# Fitting a minibinder to a YlxP-like protein

The surface this minibinder covers on its target, a bacterial YlxP-like protein, is a largely hydrophobic stretch of β-strands, bordered by loops and a helix with positively charged side chains. The 65-residue binder lays its first and third helices across it.

Target sequence: MSMIVGMCAIELRLHDAHSLKSKRQVLKSIKSRVRNKFNVAIAEVDDQDIWQRAVLGVAVVSTAHDHANGILNKVVNFIESLYLAELLDYQIEFW

Starting binder: SGHPEFLQQLMEVVLQALEGKISEETRRKIEEAFYRAMREMATDPPEEWQRRLIELLEEAARLAA

This is the structural model for those sequences.
């Protein structure tokens, strides 16, 4: 059995965040919605002290590279479709 | 940064991906590896975090093989 781990760093801008509290509320909503739809791990991994910026880390595990890659791209598209934050960039790696 | 919540979520994702494919003994060994990593990474500097995470995932893959 082979196990493949896909990781994605997603850079976001939160135009309406006016405090760390409101930023955390927006990110909690994004993380909850992602976890409800996808079997992935998700957490804020950078820019914790900047109100209008965030970096979310997403991890998926699969036995197939194309499946893992497909899930990560769907997560990115889903986050963008929520209109809770602006997608600035993302980077995918596999291990 | 080593976030215990992220490692907990990652463990759940790994175990769900392996559901029905590994023995209960193997499942416990993977869980123990994650809990050990959570303790060790709590005191690691950020530059060690990626290396420790890669080592953890490689260990889980070997246990599941």
């Amino acid at each position: 059995m082979s196990m493949i781990v896909g990781m994605c760093a997603i850079e976001l801008r939160l135009h309406d965040a006016h405090s760390l509290k409101s930023k955390r509320q927006v990110l909690k909503s994004i993380k909850s919605r992602v976890r409800n739809k996808f079997n992935v791990a998700i957490a804020e991994v950078d820019d914790q002290d900047i109100w209008q910026r965030a970096v979310l880390g997403v991890a998926v595990v699969s036995t197939a590279h194309d499946h893992a890659n497909g899930i990560l791209n769907k997560v990115v598209n889903f986050i963008e479709s929520l209109y809770l934050a602006e997608l600035l960039d993302y980077q995918i790696e596999f291990w | 940064s080593g976030h215990p919540e992220f490692l907990q979520q990652l463990m759940e994702v790994v175990l769900q991906a392996l559901e029905g494919k590994i023995s209960e003994e193997t499942r416990r060994k993977i869980e123990e590896a994650f809990y050990r990593a959570m303790r060790e990474m709590a005191t690691d500097p950020p530059e060690e975090w990626q290396r420790r995470l890669i080592e953890l995932l490689e260990e889980a893959a070997r246990l599941a093989a």

All structures and binding effects here are computed, so experiments might tell a different story. Each mutant is built on and compared with the reference, the best design so far, which at first is the starting binder.

## 1. L10→G and A60→Q

Do L10→G and A60→Q push predicted affinity up or down? Far down.

The binder's L10 only grazes target A41, A59 and V61, while its A60 brushes target M3. The mutant cannot be placed reliably. Glycine may destabilize helix 1, though either mutation could be responsible.

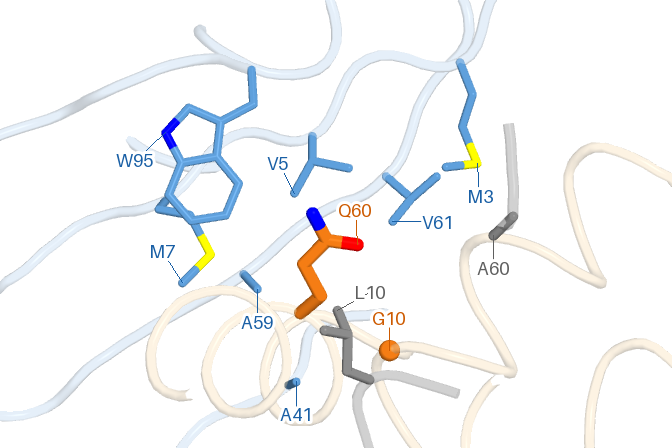
L10→G and A60→Q overlaid on the reference pose near target M3, A41, A59 and V61, with old side chains gray, new ones orange and target residues blue. Dashes in these pictures mark polar contacts in a single prediction; some don't hold up in repeat predictions, and the text doesn't count them.

## 2. F6→W

Is F6→W a good or bad idea for binding? Bad: predicted binding drops.

In helix 1, F6 nestles against target M7, A41, I42 and A43. Tryptophan may be too bulky for that spot, although the mutant's position is too uncertain to tell.

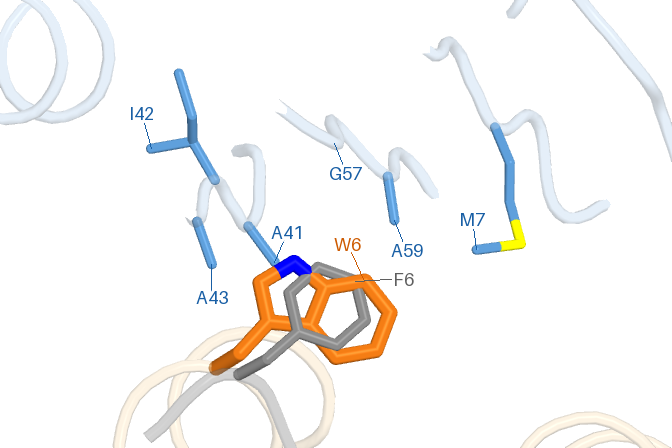
F6→W beside target M7, A41, I42 and A43.

## 3. F6→M and A65→M

Is modelled binding lower or higher after F6→M and A65→M? Lower.

Methionine replaces the flat ring with a flexible chain, and no dependable binding arrangement emerges. The binder's terminal A65 has no lasting target contact, so position 6 is the likelier cause.

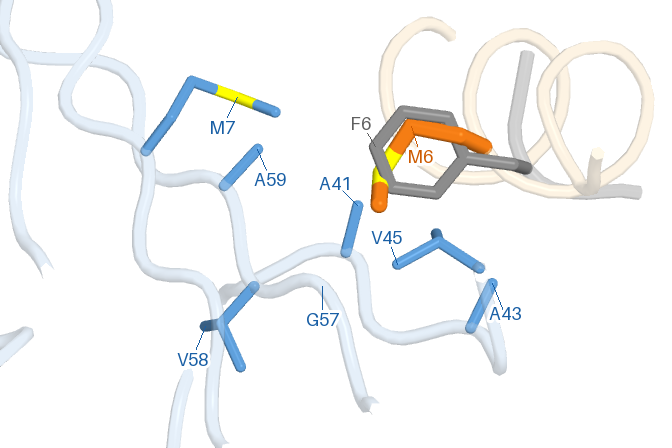
F6→M among target M7, A41, A43 and A59.

## 4. Q9→R

Does Q9→R make the binder less effective? Yes, the prediction is weaker binding.

Q9, in helix 1, rests against target R35 and A41 and hydrogen-bonds to the backbone of I42. Arginine might lose that bond or repel R35, but its contacts are unresolved.

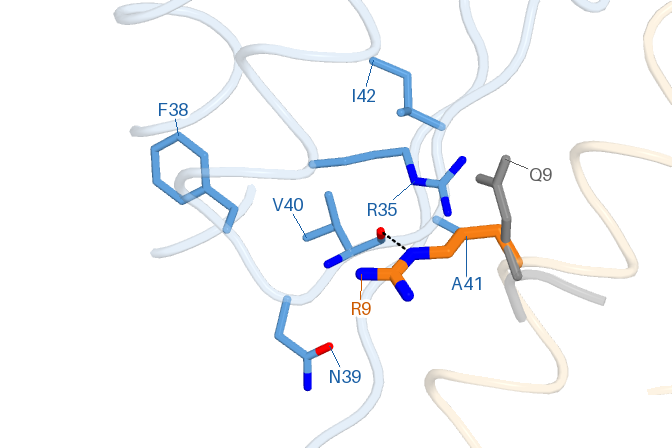
Q9→R near target R35, A41 and I42.

## 5. I54→R

Which way would you expect I54→R to push affinity? Sharply up, in the prediction, and this mutant becomes the reference.

Both side chains reach from helix 3 to target W95, so the contacts alone don't explain the gain. A positive charge may suit the aromatic ring and the target's nearby E93.

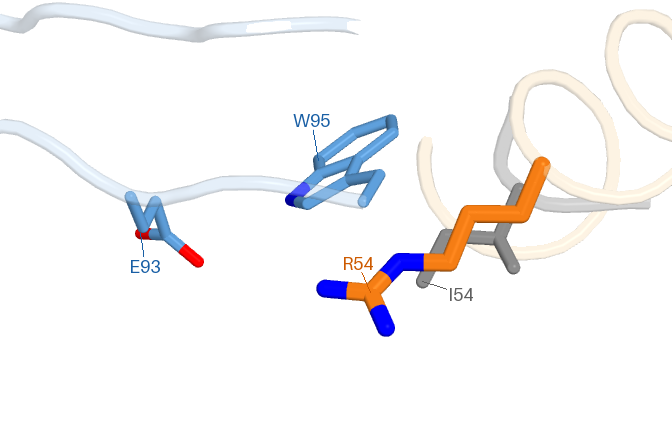
I54→R beside target E93 and W95.

## 6. L10→M and V13→M

How about L10→M with V13→M: good idea or bad? Bad, as computed affinity falls.

The methionines extend helix 1's reach, M10 to target A59 and M13 to A41 and V60. However, binder E12 loses its salt bridge to target R35, and binder A17 leaves V61. The extra bulk may shift the helix.

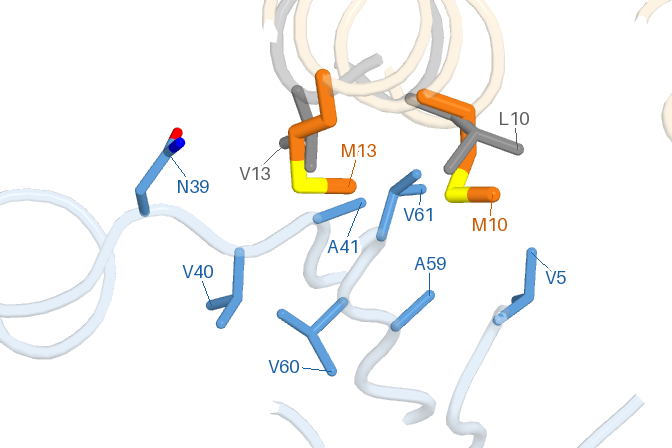
L10→M and V13→M facing target A41, A59, V60 and V61.

## 7. F6→W and A61→L

Is predicted binding lower or higher with F6→W and A61→L? Much lower.

Both enlarge a side chain already touching the target, F6 at A41, I42, A43 and A59, and binder A61 at M3. Crowding is plausible, but there is no trustworthy structure to check.

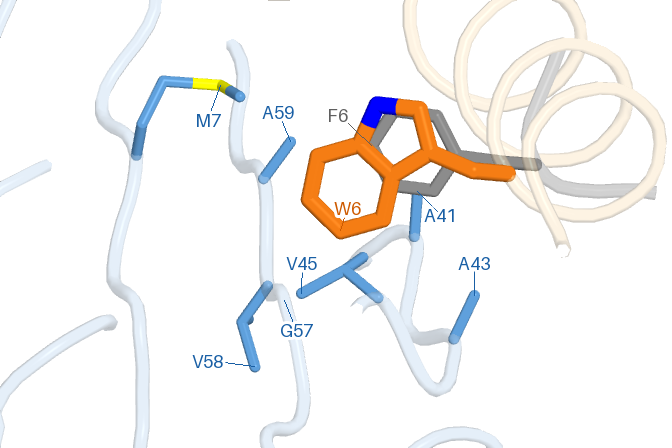
F6→W near target A41, A43 and A59.

## 8. Q9→H and L18→D

Do Q9→H and L18→D weaken predicted binding? Yes, greatly.

Histidine keeps glutamine's contacts and adds a hydrogen bond to target R35. Aspartate puts a charge against the target's greasy M1, while binder A17 and K21 lose touch with V61 and M1. That mismatch could be the cost, though it isn't tested alone.

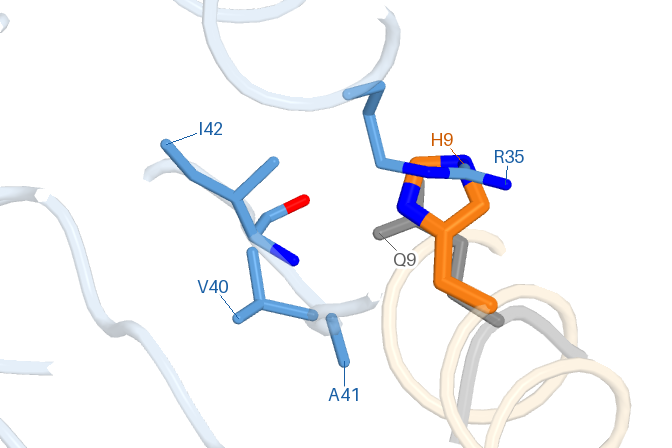
Q9→H beside target R35, A41 and I42.

## 9. Q16→I

Does Q16→I move computed affinity up or down? Neither, it seems, so the reference keeps Q16.

A hydrogen bond from helix 1 to target N39 gives way to a nonpolar contact with the same residue, apparently an even trade.

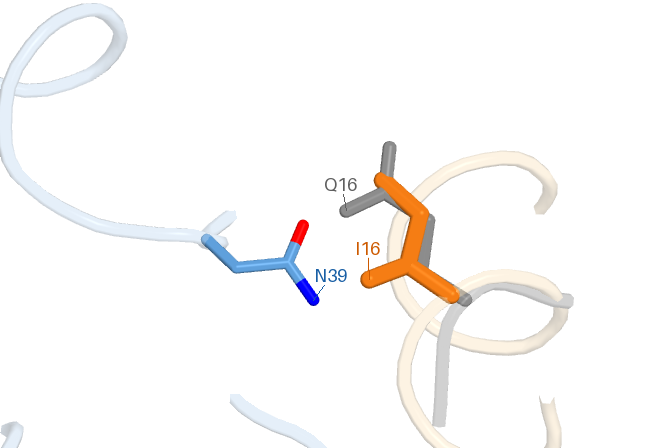
Q16→I next to target N39.

## 10. F6→N and L10→M

Are F6→N and L10→M a good move or a bad one? Very bad: predicted binding plunges.

The mutant has no reliable placement. Small, polar asparagine probably cannot replace a ring against target A41, I42, A43 and A59, though changing binder L10, which also meets A41, may contribute.

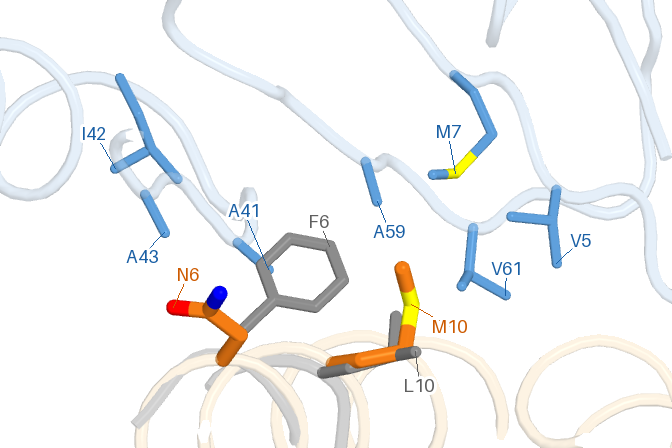
F6→N and L10→M overlaid on the reference pose near target A41, I42, A43 and A59.

## 11. Q16→Y and R54→Y

After Q16→Y and R54→Y, is modelled binding lower or higher? Far lower.

Y16 touches target N39 without glutamine's hydrogen bond, while Y54 stays against target W95 and gains one. Since isoleucine is tolerated at 16, losing the charge at 54 is the stronger suspect.

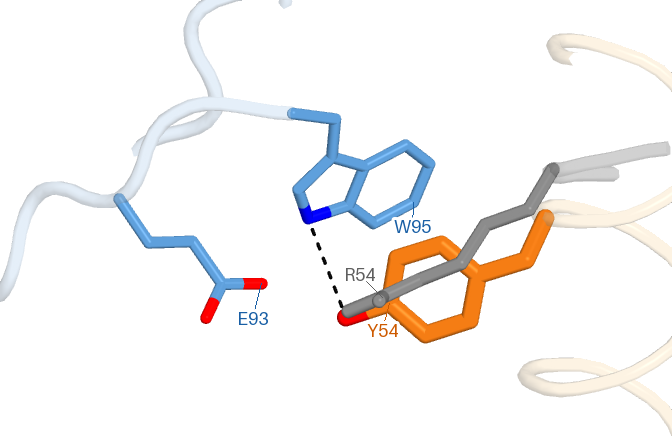
R54→Y beside target E93 and W95.

## 12. V13→A

Does V13→A leave the binder less effective? Yes, according to the prediction.

Valine spans target N39, V40 and V61 from helix 1, whereas alanine reaches only V61, probably leaving a gap.

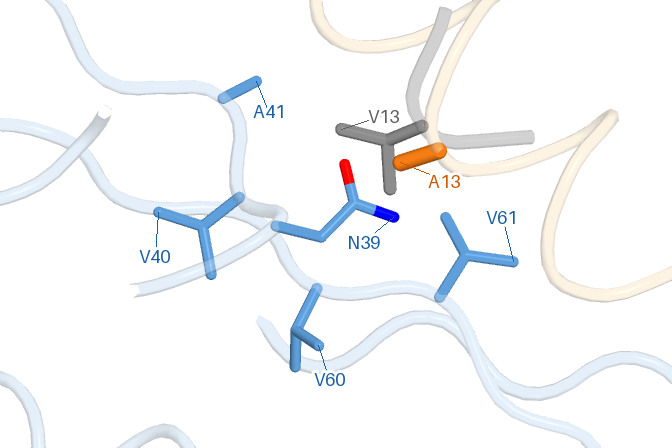
V13→A facing target N39, V40 and V61.

## 13. R54→K

Would you say R54→K raises or lowers predicted affinity? Neither, apparently, and R54 stays.

Lysine lies against target W95 as arginine does. With isoleucine and tyrosine both faring poorly, a long, positively charged side chain seems to be what matters.

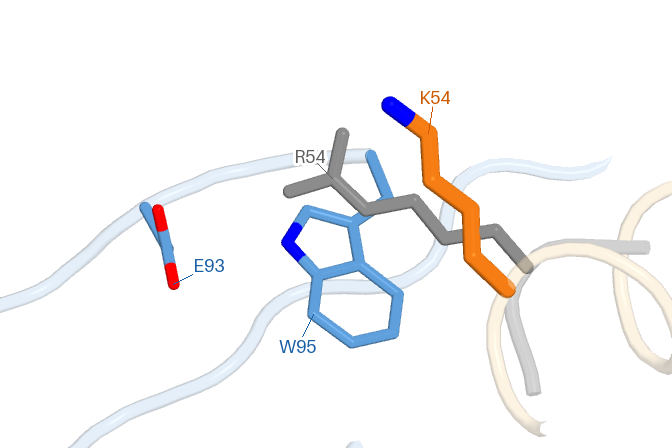
R54→K beside target E93 and W95.

## 14. E12→V and L18→A

E12→V plus L18→A: good or bad for binding? Bad, with a drop in predicted affinity.

Helix 1 gives up E12's salt bridge to target R35 and L18's contact with M1. Binder E5 picks up R35 and binder V14 meets M3, but these seem not to compensate.

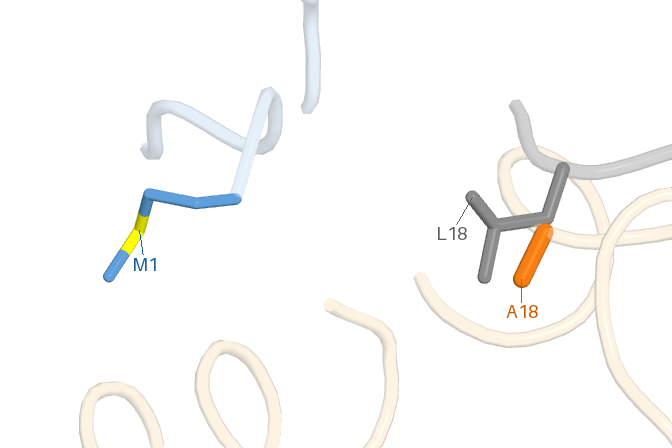
L18→A near target M1.

## 15. P46→F and L57→V

Is computed binding lower or higher after P46→F and L57→V? Much higher, and both join the reference.

In helix 3, proline has no steady partner, but phenylalanine covers target V45 and D46. Valine keeps leucine's contacts with target V5 and W95. Binder H3 also gains a hydrogen bond to V45's backbone. The new ring is an appealing explanation, though the mutations arrive together.

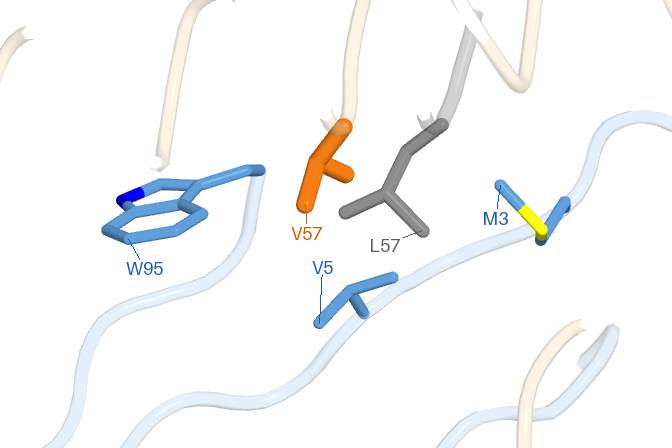
L57→V among target M3, V5 and W95.

## 16. W49→L

Does W49→L reduce expected binding? Yes, severely.

Tryptophan reaches from helix 3 to target V45, and the smaller leucine seems to fall short. Binder H3 also loses its bond to V45, and new contacts from binder G2 and F46 do not rescue the mutant.

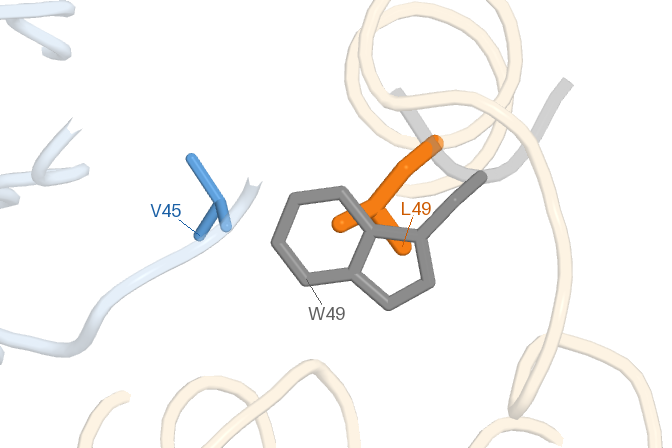
W49→L near target V45.

## 17. A17→H and Q50→I

Do you think A17→H and Q50→I send predicted affinity up or down? Up, making this the reference.

In helix 1, alanine touches only target V61. Histidine adds M3, S62 and T63, plus a hydrogen bond to S2's backbone. In helix 3, isoleucine keeps target W95 and adds M7, both natural partners for a hydrophobic side chain. Either mutation could drive the gain.

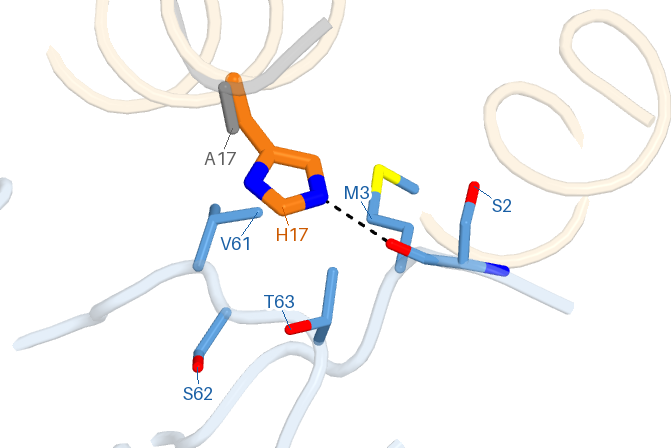
A17→H among target S2, M3, V61, S62 and T63.

## 18. F46→D

Is F46→D a good idea or a bad one? Bad, since modelled binding weakens.

The binder's new aspartate gives up target V45 and sits near the target's own D46, where like charges probably repel. Farther along, binder I50 loses M7 and W95.

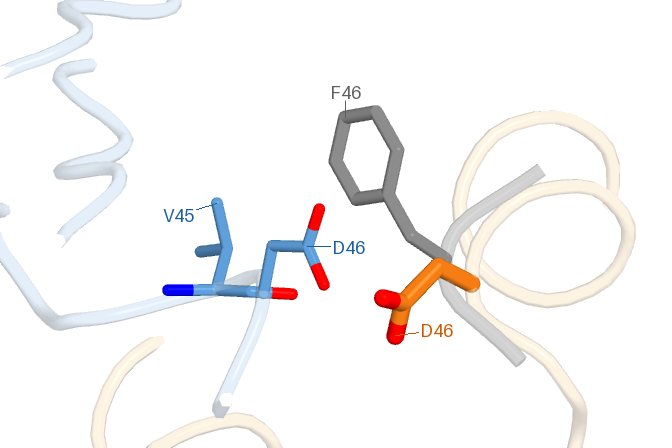
F46→D beside target V45 and D46.

## 19. E12→Q and W49→I

Is predicted binding lower or higher following E12→Q and W49→I? Far lower.

Binder E12 now only skims target R35, so losing that touch probably costs little. Isoleucine at 49, like leucine, misses target V45, again suggesting that the large ring matters.

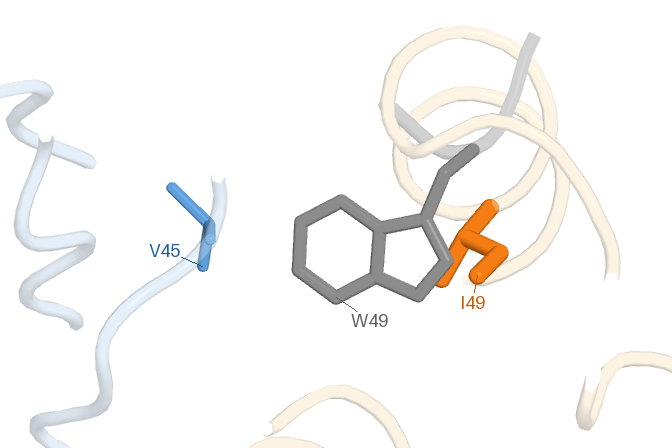
W49→I near target V45.

## The best design

Mutant 17 ranks highest, with predicted binding far better than the start's. It carries A17→H, P46→F, Q50→I, I54→R and L57→V.

Its sequence: SGHPEFLQQLMEVVLQHLEGKISEETRRKIEEAFYRAMREMATDPFEEWIRRLRELVEEAARLAA

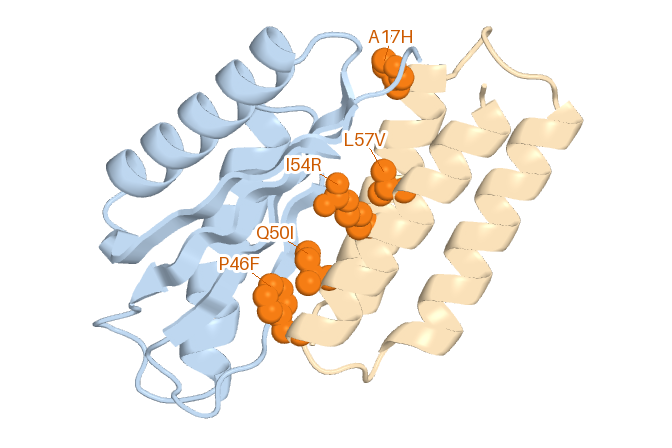
The final complex, with the target pale blue, the binder pale orange and side chains that differ from the start as orange spheres.

## What this target wants

On binder helix 1, the predictions favor phenylalanine at 6 against the hydrophobic strands, glutamine at 9 bonding to target I42's backbone, and a medium-sized valine at 13. Position 16 accepts glutamine or isoleucine.

On helix 3, they favor aromatic rings at 46 and 49 around target V45, and arginine or lysine at 54 beside W95. Hydrophobic residues at 50 and 57 also appear to fit, as does histidine at 17 on helix 1, though that evidence comes from paired mutations.

The predictions argue against replacing F6 or W49, shrinking V13, or placing arginine at 9 or aspartate at 46. Less conclusively, they also discourage glycine at 10, methionines at 10 and 13, and giving up the leucine at 18.